Side-chain substitutions in a nanobody against PTS sugar transporter subunit IIB

The surface covered by this nanobody consists of a largely hydrophobic helix face, with charged residues toward one end, and the loops beside it. It belongs to subunit IIB of a PTS sugar transporter from Actinomycetes. All structures and binding effects described here are computed, not measured.

Target sequence: MKIITVCTMGIGTSILLKMNVEKVLDQLGLSGSVEASDLGSARGASQSADLIMTNAEMARALSDVAVPVAVVHNFMDTEEIARALREAARQ

Starting nanobody: QWQLVESGGGLVQAGGSLRLSCTASGFTYPILLMGWYRQTAGNEREWVAFINIDGRTVYADSVKGRFTISRDNAKNTVYLQMNSLKPEDTAVYYCAAVTERGEGDEQYWGQGTPVTVSS

Computed backbone of the complex, before any changes:
Amino acid sequence: MKIITVCTMGIGTSILLKMNVEKVLDQLGLSGSVEASDLGSARGASQSADLIMTNAEMARALSDVAVPVAVVHNFMDTEEIARALREAARQ
Amino acid sequence: QWQLVESGGGLVQAGGSLRLSCTASGFTYPILLMGWYRQTAGNEREWVAFINIDGRTVYADSVKGRFTISRDNAKNTVYLQMNSLKPEDTAVYYCAAVTERGEGDEQYWGQGTPVTVSS
Repeated sequence: MKIITVCTMGIGTSILLKMNVEKVLDQLGLSGSVEASDLGSARGASQSADLIMTNAEMARALSDVAVPVAVVHNFMDTEEIARALREAARQ
Repeated sequence: QWQLVESGGGLVQAGGSLRLSCTASGFTYPILLMGWYRQTAGNEREWVAFINIDGRTVYADSVKGRFTISRDNAKNTVYLQMNSLKPEDTAVYYCAAVTERGEGDEQYWGQGTPVTVSS
């Protein structure tokens, strides 16, 4: 599973989400790769990705991509991240 | 009032080393992640290395094995040890901090410290 993280305020917040998603994947025993991206690069990167994880604002900006987009409201909330990953797996 | 105070930049010969520091103060929200970006003239900033509150680190591929980020929690300071420097490492290096705020997307920047690596 290849996951792209996208955030509004620059690549640093995307990296924070990447690190927390990696932590949750480990906790759930799931394999996958997570790459942090900015909005400008996310559309191109989505062509080789299985999931985009982002905030509500960026999800609206990415509403036209074919890859599923999961919204995370608190990127420090590992339970929210786990729910978003499980929801994405059902689709 | 928040501050990110950088130091340690300068001119160094290729193959040499420099150590950058960045001290954070005055932040309202907890700092979750600190690290470094760099920017060459005419290009966008690129991330270099980050360390989180748990001590986990990430590095850009271009610096893995040469750069080491570390943190002194008591001083709210991060360090970037840059070894085996190359001319392509020449850039302005910016300290950055990420704090928790709602959706977790609040990032702050230092003033930058220039690093020049001569061949």

Numbering is sequential along each chain, not by an antibody scheme. Initially, the binder's framework residues Tyr37 and Trp47 cover target Ile11, with Tyr37 hydrogen bonding to the backbone of target Gly12. Leu32 and Leu33 in CDR1 meet target Leu16. In CDR2, Phe50 rests on target Ile15, Asn52 and Val58 on target Met19, and Asp54 and Arg56 engage target Lys23. Each step modifies the current lead, the best design so far, and is compared with it.

Step 1, Glu103→Arg in CDR3, ranks about the same as the starting design and is not kept. Glutamate only grazes target Asn55 and His73, and arginine only grazes His73. Such marginal contact may explain why reversing the charge matters little.

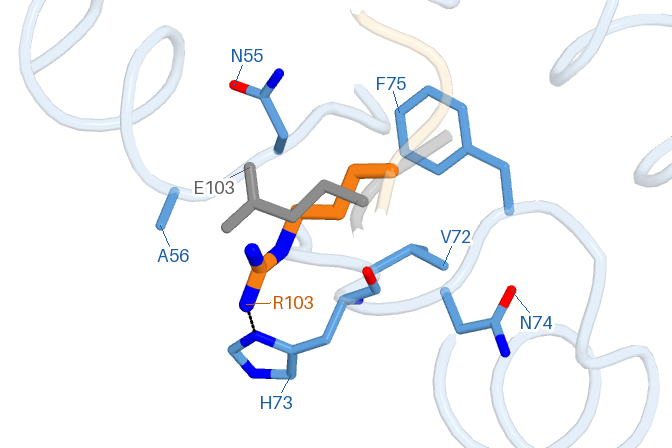
Glu103→Arg near target Asn55 and His73, with the old side chain gray, the new one orange and target residues blue. Dashes in these pictures mark polar contacts in a single prediction; the discussion ignores those that don't recur across predictions.

Step 2, Phe50→Ile/Val98→Ile, ranks worse and is dropped. Beforehand, Phe50 lies against target Ile15, while Val98 in CDR3 skims target Gly12, Thr13 and Leu16. The variant cannot be placed reliably on the target, so its contacts offer no explanation.

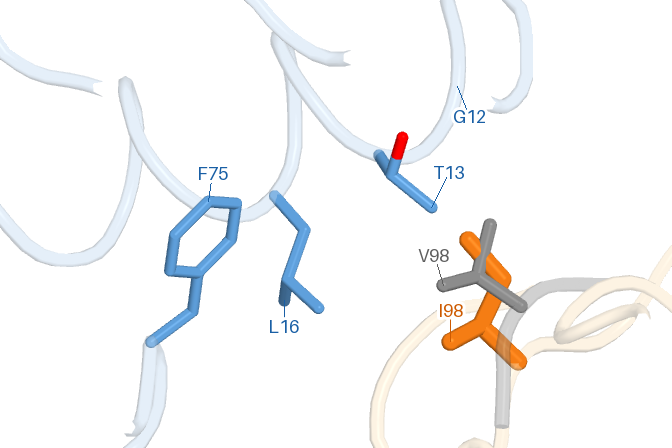
Val98→Ile with target Gly12, Thr13, Leu16 and Phe75.

In step 3, Asp105→Gln/Gln107→Glu ranks better and becomes the current lead. Asp105 hardly reaches target Thr13, whereas the longer, neutral glutamine lies against target Leu16 and Phe75. Binder position 107 exchanges faint contact with target Met9 and Gly10 for a hydrogen bond to the backbone of target Gly12. Either CDR3 change could account for the gain.

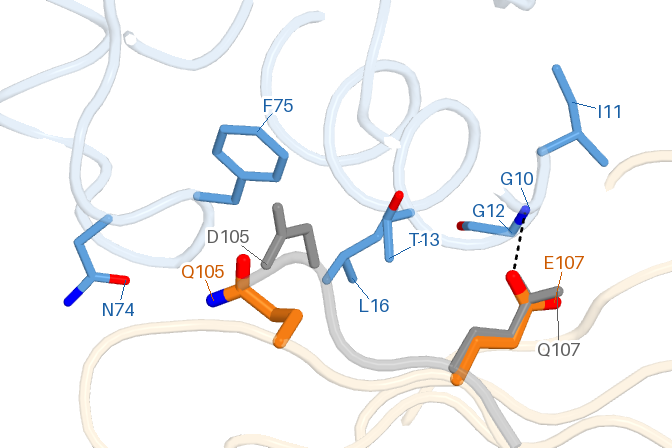
Asp105→Gln/Gln107→Glu with target Gly12, Thr13, Leu16 and Phe75.

Step 4 introduces Glu100→Gln, which ranks far better and is carried forward. Glutamate only brushes target Asn74; glutamine rests against it and hydrogen bonds both to it and to the backbone of target Phe75. The side chains are similar in size, so the benefit probably comes from removing the charge and supplying a hydrogen bond donor. Elsewhere, binder Leu33 and Phe50 gain contact with target Gly12, and Val98 with target Thr13, while Gln105 leaves target Leu16.

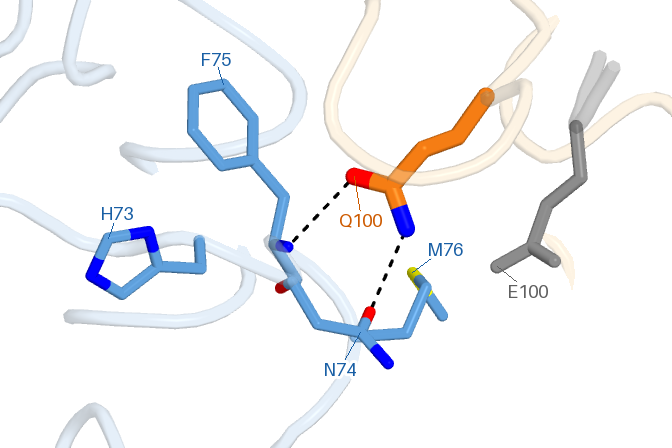
Glu100→Gln with target His73, Asn74, Phe75 and Met76.

With Gln100→Ile/Glu103→Gly, step 5 ranks far worse, and the lead stands. Isoleucine reaches target Met76, but its side chain cannot reproduce glutamine's hydrogen bonds. Glu103, which in this lead lies against target His73 and hydrogen bonds to it, gives way to a glycine with no stable contact. Both changes remove polar links to the same loop, and either may be costly.

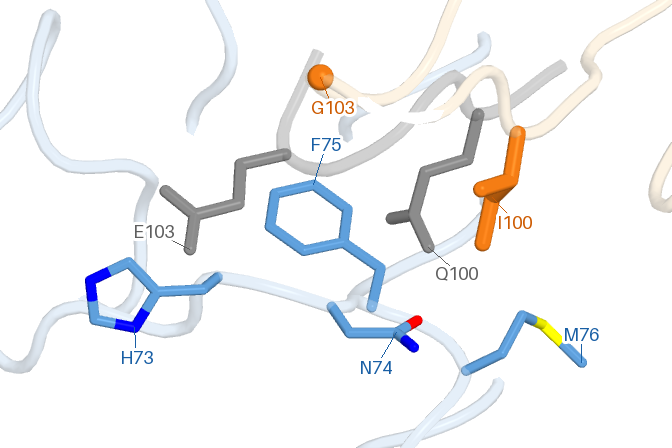
Gln100→Ile/Glu103→Gly with target His73 through Met76.

Step 6, Glu103→Tyr/Gln105→Glu, ranks far worse and is discarded. Tyrosine lies against target Asn74, giving up the bond to target His73. In the lead, Gln105 touches target Cys7, Thr13 and Phe75 and hydrogen bonds to target Asn55; glutamate retains only Thr13 and Phe75. A partly buried charge may be unfavorable here, although this step alone cannot separate the substitutions.

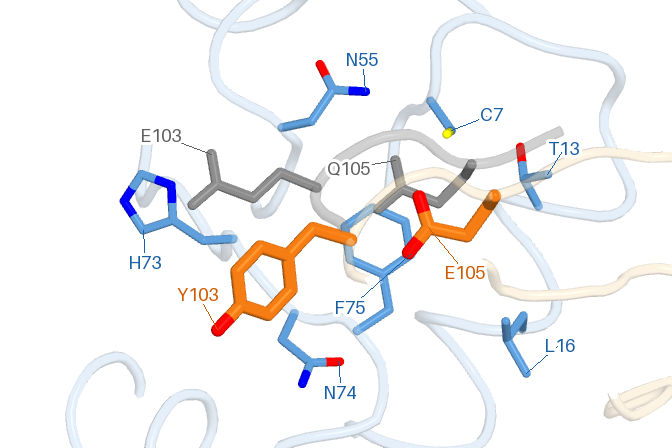
Glu103→Tyr/Gln105→Glu with target Cys7, Thr13, Asn55, His73, Asn74 and Phe75.

Gln100→His, in step 7, ranks far worse, so glutamine stays. Histidine makes only glancing contact with target Asn74 and Met76, and the hydrogen bonds at this position disappear. Binder Glu103 and Gln105 also lose close contact with target His73 and Cys7, respectively. Histidine can form hydrogen bonds, but its rigid ring presumably cannot place them where the flexible amide does.

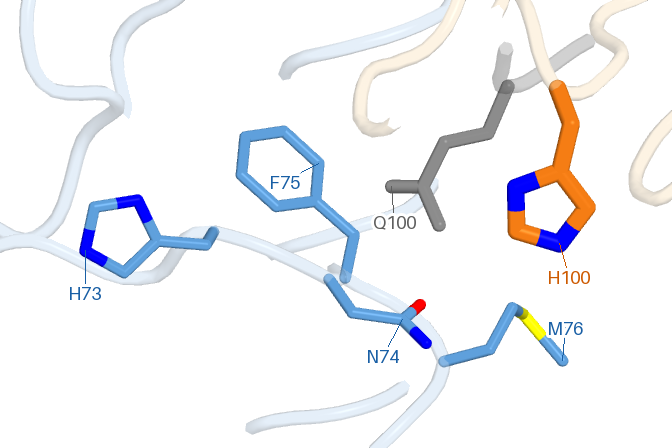
Gln100→His with target Asn74, Phe75 and Met76.

Step 8, Gln105→Leu, ranks worse and is not retained. Leucine keeps target Thr13 and Phe75 and adds Leu16, but loses target Cys7 and the hydrogen bond to Asn55. Hydrophobic contact seems to replace only part of what glutamine offers this mixed polar and nonpolar site.

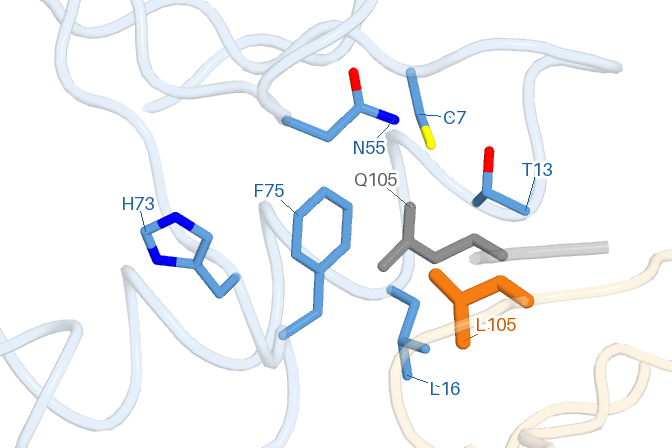
Gln105→Leu with target Cys7, Thr13, Leu16, Asn55 and Phe75.

In step 9, Phe50→Met/Arg56→Gln ranks far worse and is set aside. Methionine preserves contact with target Ile15 but not Gly12. Arg56 lies along target Lys23 and forms a salt bridge with target Asp26, whereas neutral glutamine merely skims target Met19 and Lys23. Binder Gln105 also loses its bond to target Asn55, suggesting that the disturbance extends beyond CDR2.

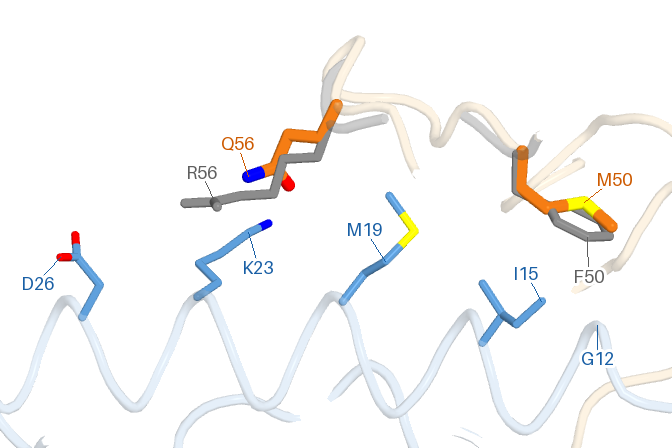
Phe50→Met/Arg56→Gln with target Gly12, Ile15, Met19, Lys23 and Asp26.

Step 10 makes Glu103→Tyr alone and ranks about level with the lead, which is unchanged. Tyrosine rests against target His73 without the hydrogen bond, so that bond appears dispensable. By inference, the decline in step 6 comes from Gln105→Glu, alone or in combination with the tyrosine.

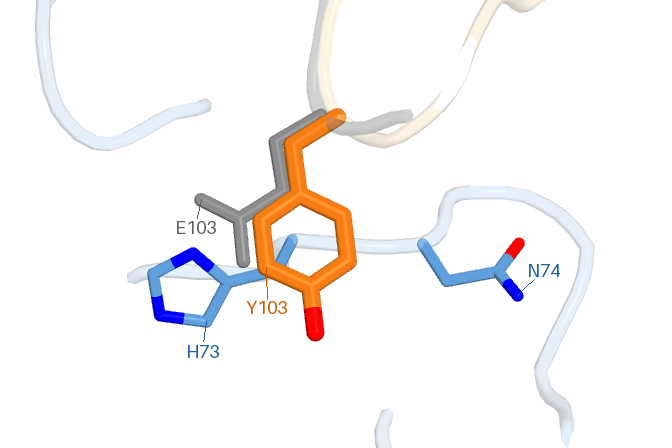
Glu103→Tyr with target His73 and Asn74.

After Leu33→Ala in step 11, the design ranks far worse, and leucine is kept. Leucine spans target Gly12, Ile15, Leu16 and Met19, while alanine scarcely reaches Leu16. The shorter side chain probably leaves a gap over the hydrophobic helix face. Binder Gln100 also loses its contact and hydrogen bond with target Asn74.

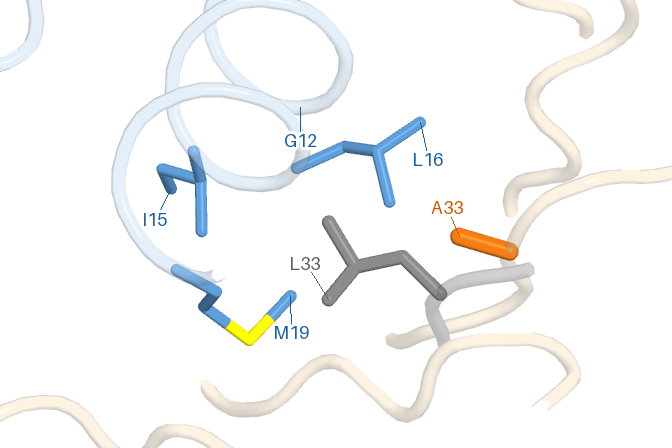
Leu33→Ala with target Gly12, Ile15, Leu16 and Met19.

Step 12, Arg56→Phe, ranks worse and is dropped. The salt bridge to target Asp26 and the contact with target Lys23 give way to a light touch on target Met19. An aromatic ring appears less suited to this charged end of the helix than a long, positive side chain.

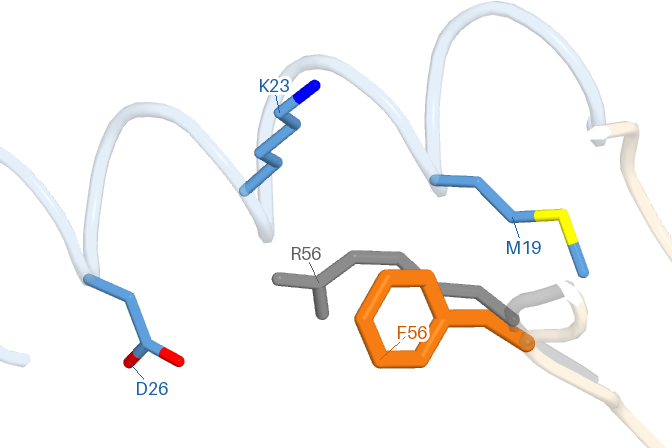
Arg56→Phe with target Met19, Lys23 and Asp26.

Leu32→Pro/Glu106→Arg, in step 13, ranks better and becomes the current lead. Proline covers target Leu16 and Met76 as leucine does, and binder position 106 remains marginal, so direct contacts do not explain the gain. Nearby, binder Gln100 and Gln105 both acquire hydrogen bonds to the backbone of target His73. Gln100 also gains contact with target Met76 while losing its bond to Asn74. The binder loops may settle differently, but neither substitution can be credited alone.

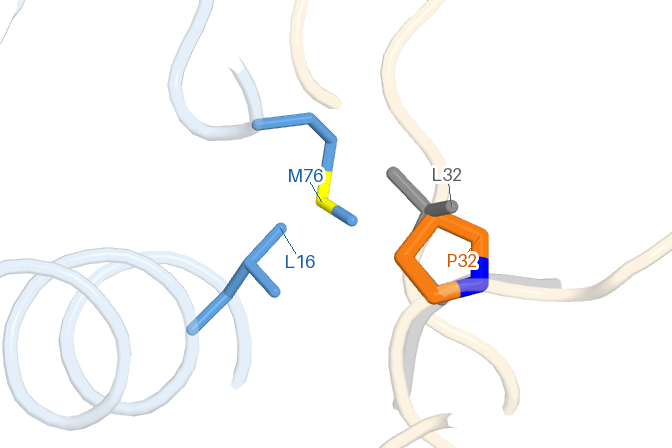
Leu32→Pro with target Leu16 and Met76.

Step 14, Phe50→Ser/Asp54→Gly, ranks worse than this new lead and is not adopted. The phenyl ring covers target Gly12 and Ile15, whereas the small, polar serine only grazes Ile15. Glycine removes the salt bridge to target Lys23. Lost hydrophobic cover and lost charge pairing are both plausible causes.

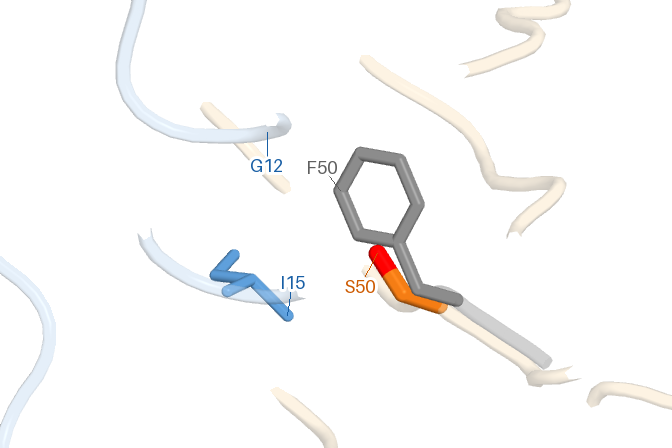
Phe50→Ser with target Gly12 and Ile15.

In step 15, Thr99→Val/Gln105→His ranks far worse, leaving the lead in place. Neither side chain at binder position 99 makes lasting contact with the target. His105 lies against target Leu16 and Phe75 but lacks glutamine's bonds to target Asn55 and the His73 backbone. Binder Gln100 loses its bonds to the target backbone as well. The contacts point toward histidine, though valine could also alter the shape of CDR3.

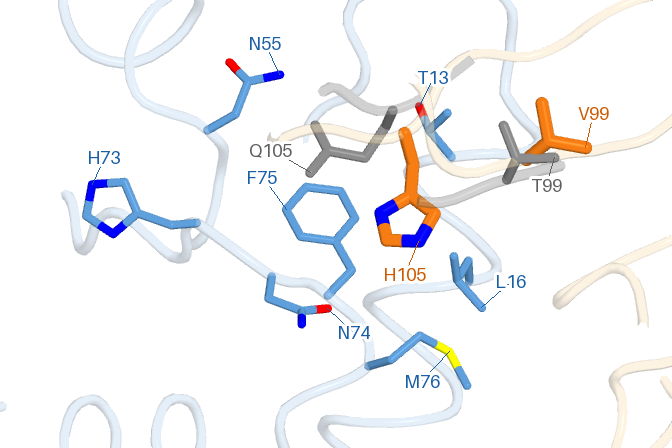
Thr99→Val/Gln105→His with target Leu16, Asn55, His73 and Phe75.

Step 16 pairs the substitutions Leu33→His/Val98→Met, ranks far worse and is discarded. Histidine retains target Leu16 but loses Ile15, while methionine retains target Gly12 and Thr13 but loses Leu16. Binder Pro32 also separates from target Leu16, and Glu107 loses its bond to target Gly12. Added polarity at 33, added length at 98, or both may spoil the fit against the helix.

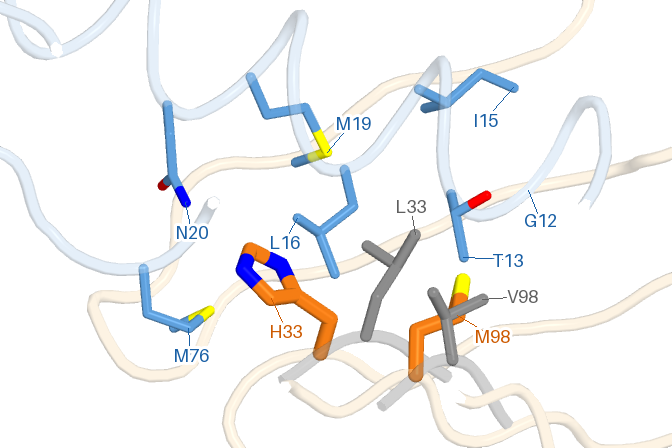
Leu33→His/Val98→Met with target Gly12, Thr13, Ile15 and Leu16.

With Asp54→Glu in step 17, the ranking is essentially unchanged, and aspartate stays. Both acids form a salt bridge with target Lys23, whose flexible side chain probably accommodates the difference in length.

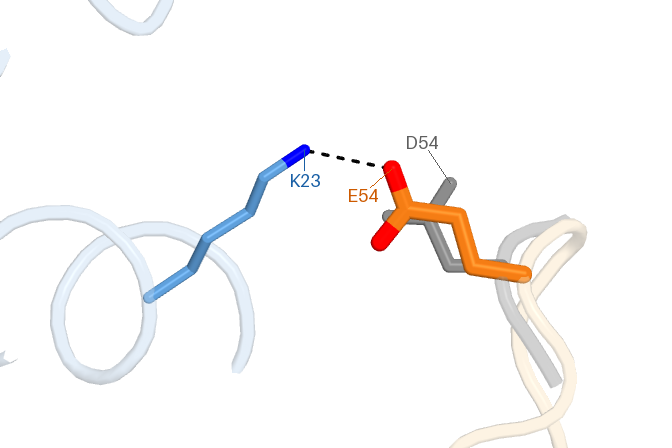
Asp54→Glu with target Lys23.

Step 18 applies Glu103→Tyr to the lead carrying Pro32 and Arg106; it ranks about the same and is not kept. As in step 10, tyrosine maintains contact with target His73 without the hydrogen bond, again suggesting that this bond adds little.

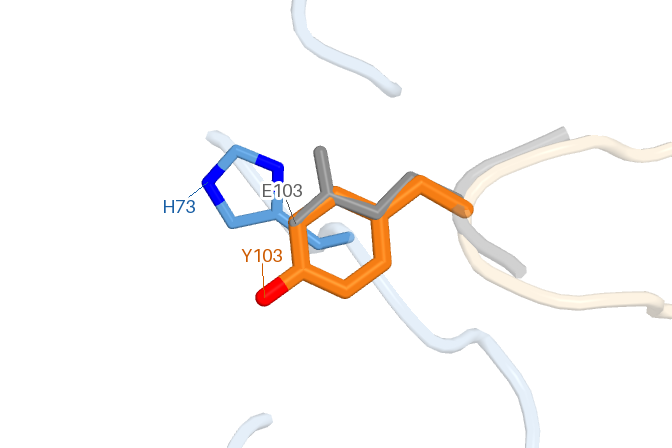
Glu103→Tyr with target His73.

The best design overall is that of step 13, which carries Leu32→Pro/Glu100→Gln/Asp105→Gln/Glu106→Arg/Gln107→Glu. It ranks far better than the starting nanobody, and its interface is predicted with confidence.

Final sequence: QWQLVESGGGLVQAGGSLRLSCTASGFTYPIPLMGWYRQTAGNEREWVAFINIDGRTVYADSVKGRFTISRDNAKNTVYLQMNSLKPEDTAVYYCAAVTQRGEGQREYWGQGTPVTVSS

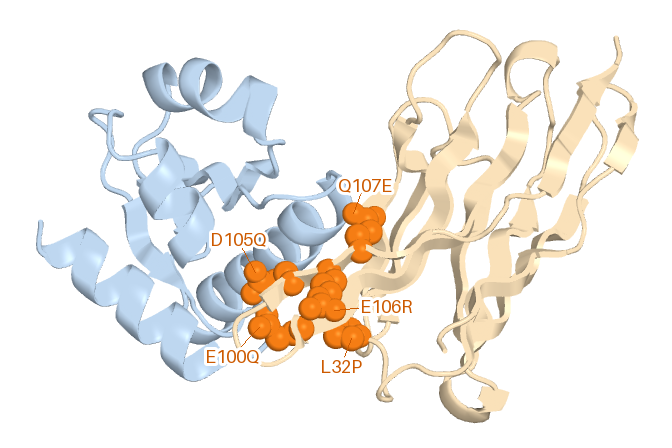
The whole final complex, with the target pale blue, the binder pale orange and side chains that differ from the start as orange spheres.

The predictions favor a binder that meets the target's loops with neutral amides. Gln100, the clearest single gain, hydrogen bonds to the backbone of target His73 and Phe75, while Gln105 bonds to target Asn55 and the His73 backbone. Glutamate or histidine at 100 and leucine at 105 each rank below glutamine. Designs with isoleucine at 100, or an acid or histidine at 105, also rank lower, although those comparisons include a second substitution.

Over the helix, predicted binding favors closely fitting hydrophobic side chains: Leu33 most clearly, with support for Phe50 and Val98 from paired substitutions. Binder Tyr37, Trp47, Asn52 and Val58 also cover this face but are never varied. At the charged end, the models favor Arg56 near target Asp26 and accept either acid at 54 opposite target Lys23. Binder Pro32, Arg106 and Glu107 belong to favorable pairs, with their individual contributions unresolved, and position 103 tolerates glutamate, tyrosine or, in the starting design, arginine. The changes to avoid, on these predictions, are shrinking the hydrophobic side chains over the helix, removing the charge pairs at its end, and replacing either of the glutamines that face the loops.